The target was the protein component of ribonuclease P from Hyphomicrobiales, part of the enzyme that trims the 5′ ends of precursor tRNAs.

Target sequence: MPKIADGLDVMRRRADFVAATRDAVKIGGPLVGLQMRDRSDPAAPPRVGFTVTKRVGGAVERNRMKRRLRVAARLAIAPSARPGCDYVLVARRAVLDAEFARIVRDVGDALRRAHGRADRGPSDRASAAPPPPA

The starting design, a 72-residue minibinder: SEKEREVARLHRRARKKLDPDRGDGGIDKMEKLLRERARLQGISYAETVRRFMILAEAEARAEAEEEEEEEQ

Modelled complex:
């Protein structure tokens, strides 16, 4: 996959997505879910991943959703992403046809909420229930 | 001020090219405009992006309502 933005790597390994499902702050939004996992590695660049399952659309639709989310992450995740952290955007079908500005805003709102929970402490992070595996 | 109005006109034009699925390639131009806006307003780029998207969504809703009225 091409880069999303300077200083933001793309997640590719299934194991990393599994880890983000099981050990992350999880934020639900109207258009996307966000899973934020702190790898405790301040020397590593932040990473972003995209989960667009077959349940939300056919191949053409999923490609469109992924393209929209990649640009949304470039605009809303990359400027504020933290070293050593993984951010997984989980698409809902509404990403397909929503106004693009709303997608970017929803992603940014989810990021701010995830960072807020992470900054409050470990007990707050642990209180979030993990979503079921895809 | 006239500089603020000109920046707003440029941002409005950039918003209409925003959708990455439409294929006109305006994202790089929009990022440049938003970084310039951030410098002019003395706020972070992240906050500038957030404010821009709030306005862009409101503008898109108003345009859709106007089109519905004209179709009646």
């Amino acid at each position: 996959m091409p880069k999303i933005a300077d200083g933001l790597d793309v997640m590719r390994r299934r194991a990393d997505f599994v880890a983000a499902t099981r050990d992350a702050v999880k934020i639900g939004g109207p258009l996307v879910g966000l899973q934020m996992r702190d790898r405790s590695d301040p020397a590593a660049p932040p990473r972003v991943g995209f989960t667009v399952t077959k349940r939300v659309g056919g191949a053409v639709e999923r490609n469109r959703m992924k393209r929209r989310l990649r640009v949304a992450a470039r605009l809303a995740i990359a400027p504020s992403a933290r070293p050593g952290c993984d951010y997984v955007l989980v698409a809902r079908r509404a990403v397909l046809d929503a106004e693009f500005a709303r997608i970017v805003r929803d992603v940014g709102d989810a990021l701010r909420r995830a960072h807020g929970r992470a900054d409050r402490g470990p007990s707050d992070r642990a209180s979030a229930a993990p979503p079921p595996p895809a | 001020s006239e500089k603020e109005r000109e920046v707003a006109r440029l941002h409005r034009r950039a918003r209409k090219k925003l959708d990455p699925d439409r294929g006109d390639g305006g994202i790089d131009k929009m990022e440049k405009l938003l970084r310039e806006r951030a410098r002019l307003q003395g706020i972070s780029y992240a906050e500038t992006v957030r404010r821009f998207m709030i306005l862009a969504e409101a503008e898109a809703r108003a345009e859709a309502e106007e089109e519905e009225e004209e179709e009646q």

The target site was mostly helical and rich in arginine, with Arg64, Arg67, Arg74 and Arg105 lying among the nonpolar Val71, Leu75, Phe100, Ala101 and Val104. All structures and binding effects described here were computed, not measured. Each mutant was made from and compared with the working design, meaning the best design up to that point.

## Mutant 1

Asp24Glu+Ile27Leu+Tyr45Leu changed three parts of the binder. Loop residue Asp24 had no steady target partner, Ile27 in helix 2 touched target Val71, and Tyr45 in helix 3 lay against target Pro79. The combination was predicted to be severely damaging. No reliable binding pose emerged, possibly because the leucines fitted their nonpolar partners less well.

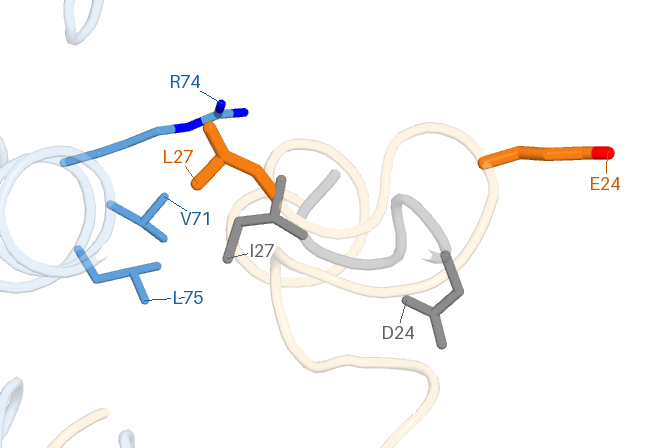
Ile27Leu and Asp24Glu overlaid on the earlier pose, with old side chains in gray, new ones in orange, and target Val71, Arg74 and Leu75 in blue. Dashes in these pictures mark polar contacts in a single prediction; the description keeps to bonds found in a majority of the models.

## Mutant 2

Asp28Glu+Met30Ile altered binder helix 2, where Asp28 formed a salt bridge with target Arg74 and Met30 touched target Leu75. The pair was computed to be favorable and was carried forward. Glu28 kept the bridge, while Ile30 made no steady target contact, so the contacts did not explain the gain.

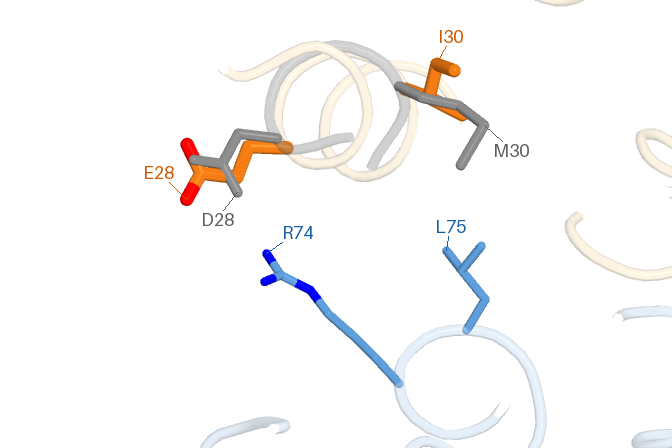
Asp28Glu and Met30Ile beside target Arg74 and Leu75.

## Mutant 3

Asp21Glu+Glu31Lys replaced two binder acids. Loop residue Asp21 had bridged to target Arg64 and Arg67, while Glu31 in helix 2 paired with target Arg74 and touched Leu75. The result was computed to be strongly unfavorable, and the binder could not be placed reliably. Lysine may have repelled Arg74, although its effect was not isolated.

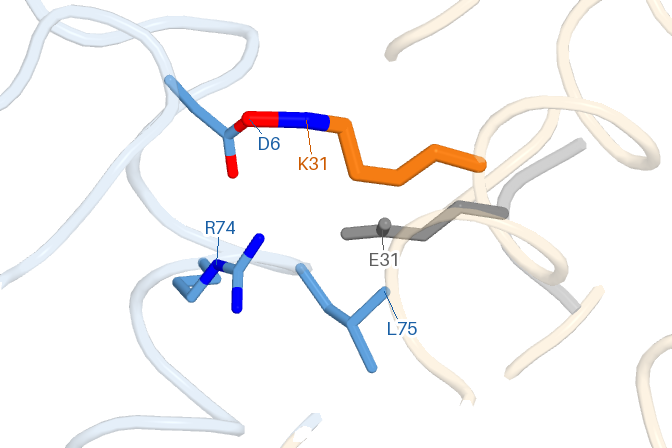
Glu31Lys near target Asp6, Arg74 and Leu75.

## Mutant 4

Before Leu18Met+Asp21Leu+Glu57Asn, binder loop residue Leu18 rested on target Phe100 and Ala101, and Asp21 held its two arginines. Glu57 in helix 3 touched target Arg102 and bridged to Arg105. These mutations were predicted to be highly damaging. The pose became uncertain, plausibly because two acids facing a basic surface were gone.

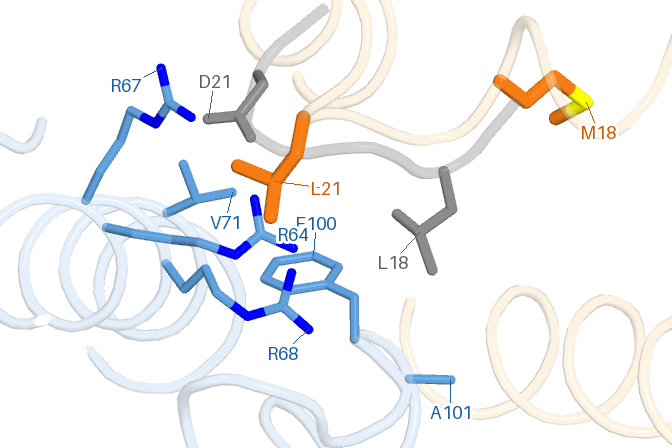
Asp21Leu and Leu18Met among target Arg64, Arg67, Phe100 and Ala101.

## Mutant 5

Pro20Ile+Arg50Met replaced a binder loop proline nestled against target Arg68, Val71 and Phe100, and a helix 3 arginine touching the like-charged target Arg112. The pair was computed to be very unfavorable, with no dependable pose. Losing proline's shape and rigidity may have outweighed any relief from repulsion.

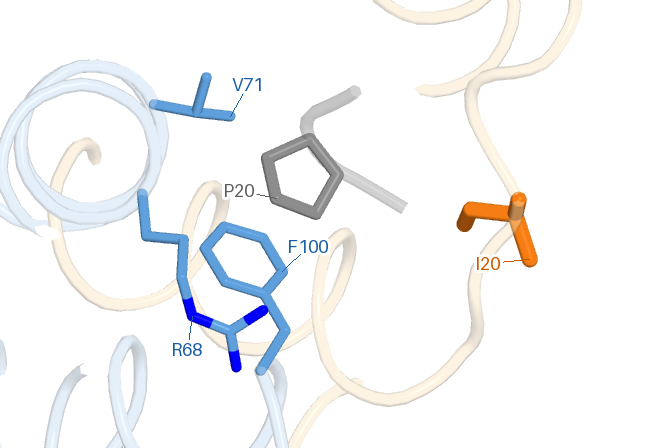
Pro20Ile overlaid on the earlier pose, with target Arg68, Val71 and Phe100.

## Mutant 6

Asp21Glu+Ala56Val lengthened the binder acid paired with target Arg64 and Arg67 and enlarged a helix 3 residue that grazed target Ala101. Together they were predicted to be severely damaging, leaving no credible pose. Since charge was preserved, the acid's reach or valine's bulk and weaker helix preference may have mattered.

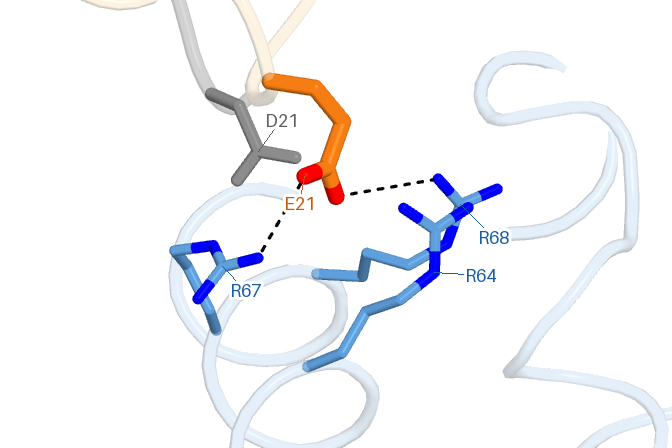
Asp21Glu with target Arg64, Arg67 and Arg68.

## Mutant 7

Glu31Gln+Glu57Gly removed the binder charges paired with target Arg74 and Arg105, respectively. This was computed to be strongly unfavorable. Gln31 hydrogen-bonded to the Arg74 backbone, and Gly57 only brushed target Glu99 and Ala101. Binder Pro20 lost target Arg68 and Val71, and binder Asp21 lost Arg67. New bridges from binder Asp24 and Arg61 to target Arg74 and Glu99 apparently could not compensate.

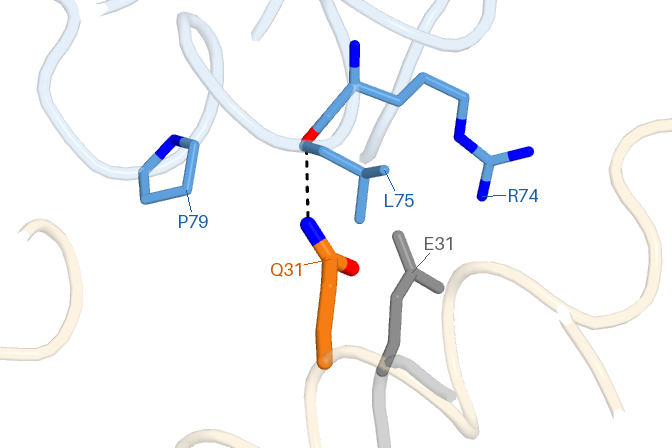
Glu31Gln beside target Arg74, Leu75 and Pro79.

## Mutant 8

Glu28Asp restored the binder's original acid at a position bridging to target Arg74. The reversal was predicted to be tolerated, with essentially no change, and the working design kept Glu28. Both acids made the bridge, suggesting that Met30Ile accounted for the gain in mutant 2.

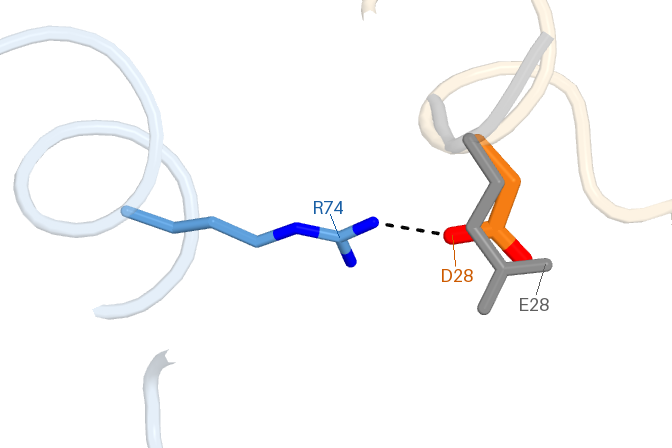
Glu28Asp facing target Arg74.

## Mutant 9

Lys17Leu changed a residue in binder helix 1 that had no steady target contact. Predicted to be advantageous, it joined the working design. Leu17 found no steady partner either, while binder Asp21 lost its bridge to target Arg67 and binder Glu31 lost contact with target Leu75. The contacts offered no explanation, though less positive charge might suit this basic site.

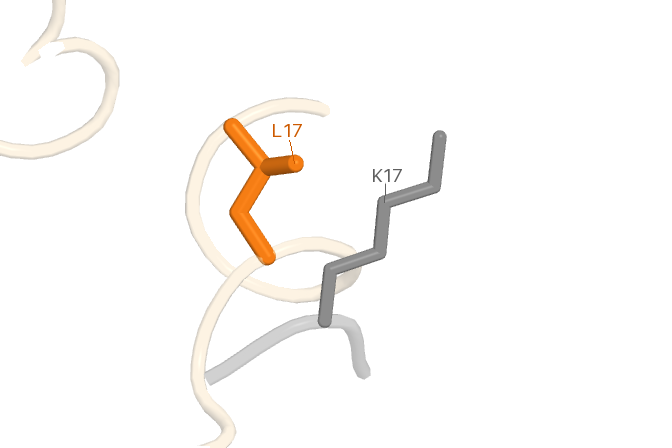
Lys17Leu, with no target residue near enough to draw.

## Mutant 10

In Arg13Leu+Leu18Asn+Ile27Leu, the binder's helix 1 arginine had lacked a steady partner, Leu18 had touched target Phe100 and Ala101, and Ile27 by now lay against target Val71, Arg74 and Leu75. The trio was computed to be very unfavorable. Leu13 stayed free, Leu27 kept the same partners and binder Leu17 reached Phe100, but Asn18 only skimmed target Glu99 and Phe100. Looser loop packing may have contributed in this background.

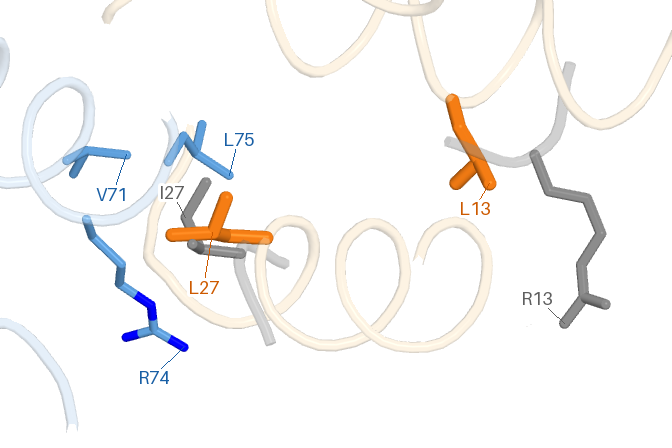
Ile27Leu and Arg13Leu, with target Val71, Arg74 and Leu75.

## Mutant 11

Leu18Asn+Ile27Leu+Met53Ala combined the same changes opposite target Phe100 and Val71 with shortening of a binder helix 3 methionine that covered target Ala101 and Val104. It was predicted to be highly damaging. No trustworthy pose remained, perhaps because three nonpolar contacts were disturbed at once.

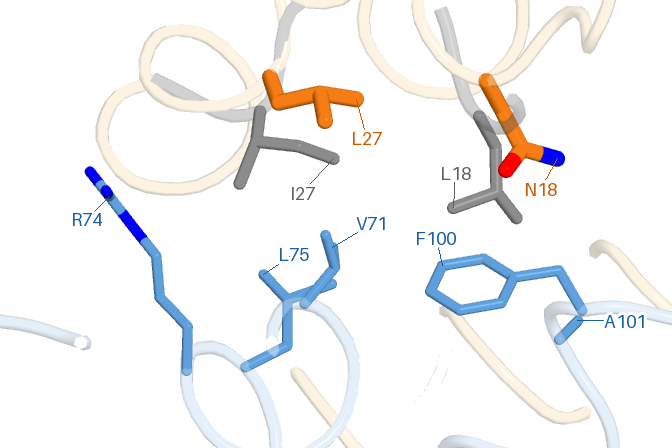
Leu18Asn and Ile27Leu overlaid on the earlier pose, with target Val71, Leu75, Phe100 and Ala101.

## Mutant 12

Glu31Gln alone neutralized a binder acid that lay along target Arg74 and formed a salt bridge with it. The mutation was computed to be unfavorable. Gln31 instead hydrogen-bonded to target Asp6, binder Asp24 picked up Arg74, and binder Met53 replaced Val49 against target Leu75. Because glutamine is similar in size, the lost charge was the likely cause.

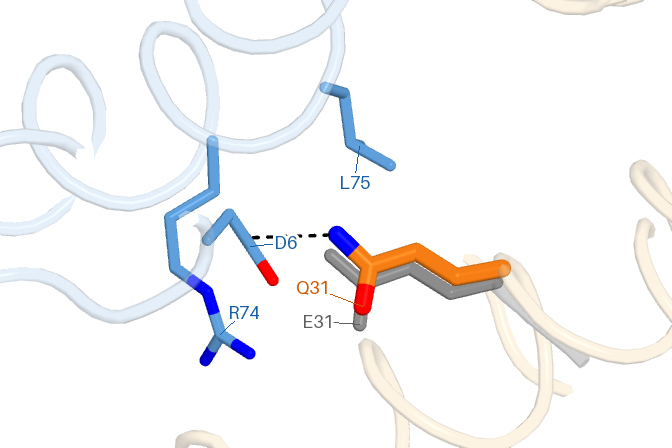
Glu31Gln with target Asp6, Arg74 and Leu75.

## Mutant 13

Leu18Asn by itself put a polar side chain where the binder loop met target Phe100 and Ala101. It was predicted to be severely damaging. The pose shifted, with Asn18 against target Arg68 and Phe100. Binder Asp21 lost its bridge to target Arg64, and binder Glu31 its packing against target Arg74, suggesting that leucine helped position the binder in this background.

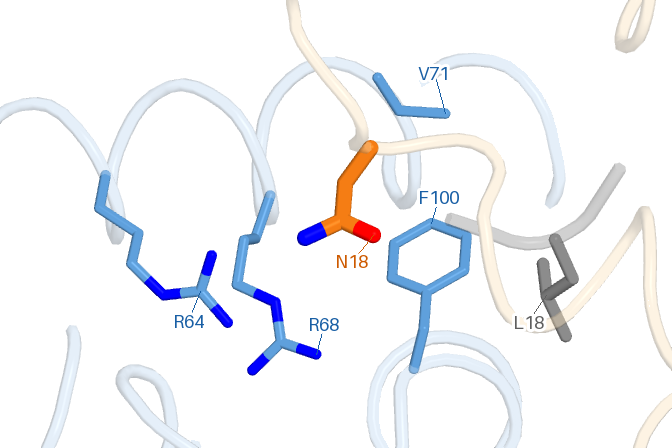
Leu18Asn with the old binder overlaid on the new pose, near target Arg64, Arg68, Val71 and Phe100.

## Mutant 14

Arg9Glu+Leu18Asn+Ile27Leu reversed a binder helix 1 charge with no steady target partner and again changed the residues touching target Phe100 and Val71. The set was computed to be strongly unfavorable. Without a reliable pose, no single mutation could be blamed.

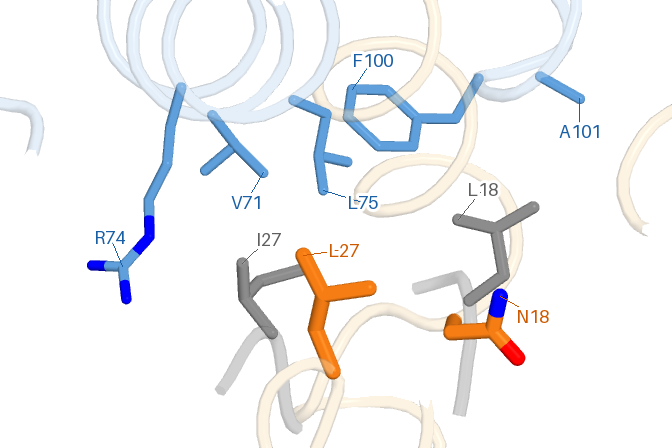
Ile27Leu and Leu18Asn overlaid on the earlier pose, beside target Val71, Arg74, Leu75 and Phe100.

## Mutant 15

Glu31Ala+Ala60Leu removed a binder acid paired with target Arg74 and enlarged a helix 3 alanine touching target Glu99. The pair was predicted to be highly damaging, and the binder's placement became uncertain. The missing bridge probably contributed, perhaps along with crowding at Glu99.

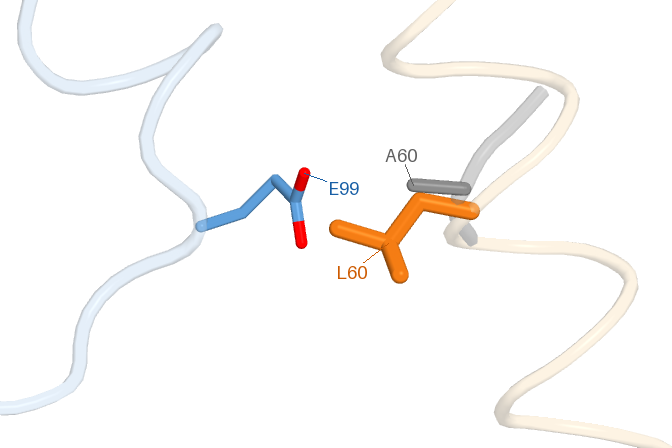
Ala60Leu overlaid on the earlier pose, next to target Glu99.

## Mutant 16

Glu31Asn+Val49Ala+Arg50Ile changed binder residues that met target Arg74, Leu75 and Arg112, respectively. Computed to be very unfavorable, it yielded no dependable pose. Losing both a salt bridge and nonpolar packing was a plausible reason.

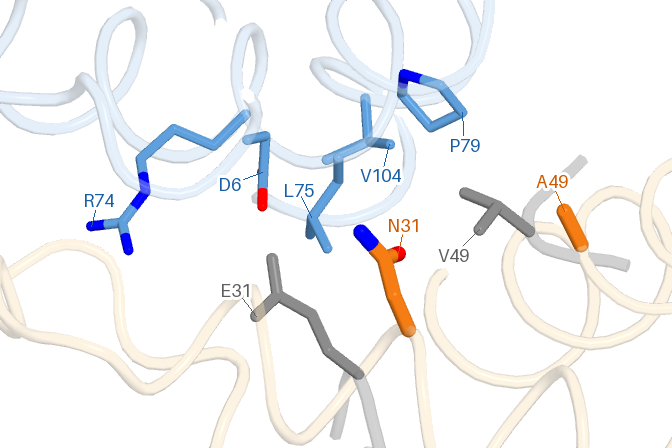
Glu31Asn and Val49Ala near target Arg74, Leu75, Pro79 and Val104.

## Mutant 17

Leu18Asn+Ile30Leu+Glu68Ala changed the binder leucine on target Phe100 and Ala101, plus residues in helices 2 and 3 with no steady target contact. The combination was predicted to be advantageous and became the working design. Asn18 retained Phe100, Leu30 reached target Leu75, binder Glu31 regained Leu75, and Ala68 stayed off the interface. Better packing around Leu75 may have made asparagine acceptable, but the individual contributions were not separated.

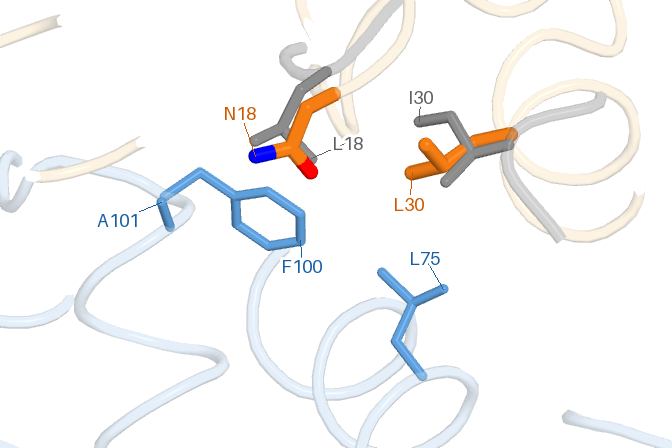
Leu18Asn and Ile30Leu with target Leu75, Phe100 and Ala101.

## The resulting design

Mutant 17 was the best overall, carrying Lys17Leu+Leu18Asn+Asp28Glu+Met30Leu+Glu68Ala relative to the start. It was computed to be far more favorable than the starting design, with a confidently modelled interface.

Final sequence: SEKEREVARLHRRARKLNDPDRGDGGIEKLEKLLRERARLQGISYAETVRRFMILAEAEARAEAEEEAEEEQ

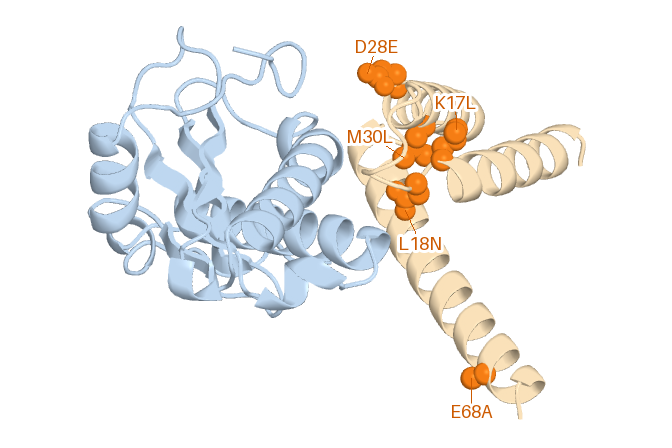
The whole final complex, with the target in pale blue, the binder in pale orange and side chains that differ from the start as orange spheres.

The predictions favored a binder that met the target's arginines with acids: Asp21 for Arg64 and Arg67, Glu31 and either acid at position 28 for Arg74, and Glu57 for Arg105. The case for charge was clearest at Glu31, since Asp21 and Glu57 were changed only in combinations.

They also favored nonpolar packing between those bridges: binder Pro20 on target Val71 and Phe100, Ile27 on Val71, Leu30 and Val49 on Leu75, Tyr45 on Pro79, and Met53 on Ala101 and Val104. Just off the interface, binder position 17 did better with leucine than lysine.

The changes to avoid, by these predictions, were neutralizing binder Glu31 and introducing Asn18 alone, since that asparagine succeeded only alongside Leu30 and Ala68. Every mutant that replaced binder Asp21, Ile27 or Arg50 also fared much worse, even with conservative swaps or the removal of a like-charge pairing, although accompanying mutations may have been responsible.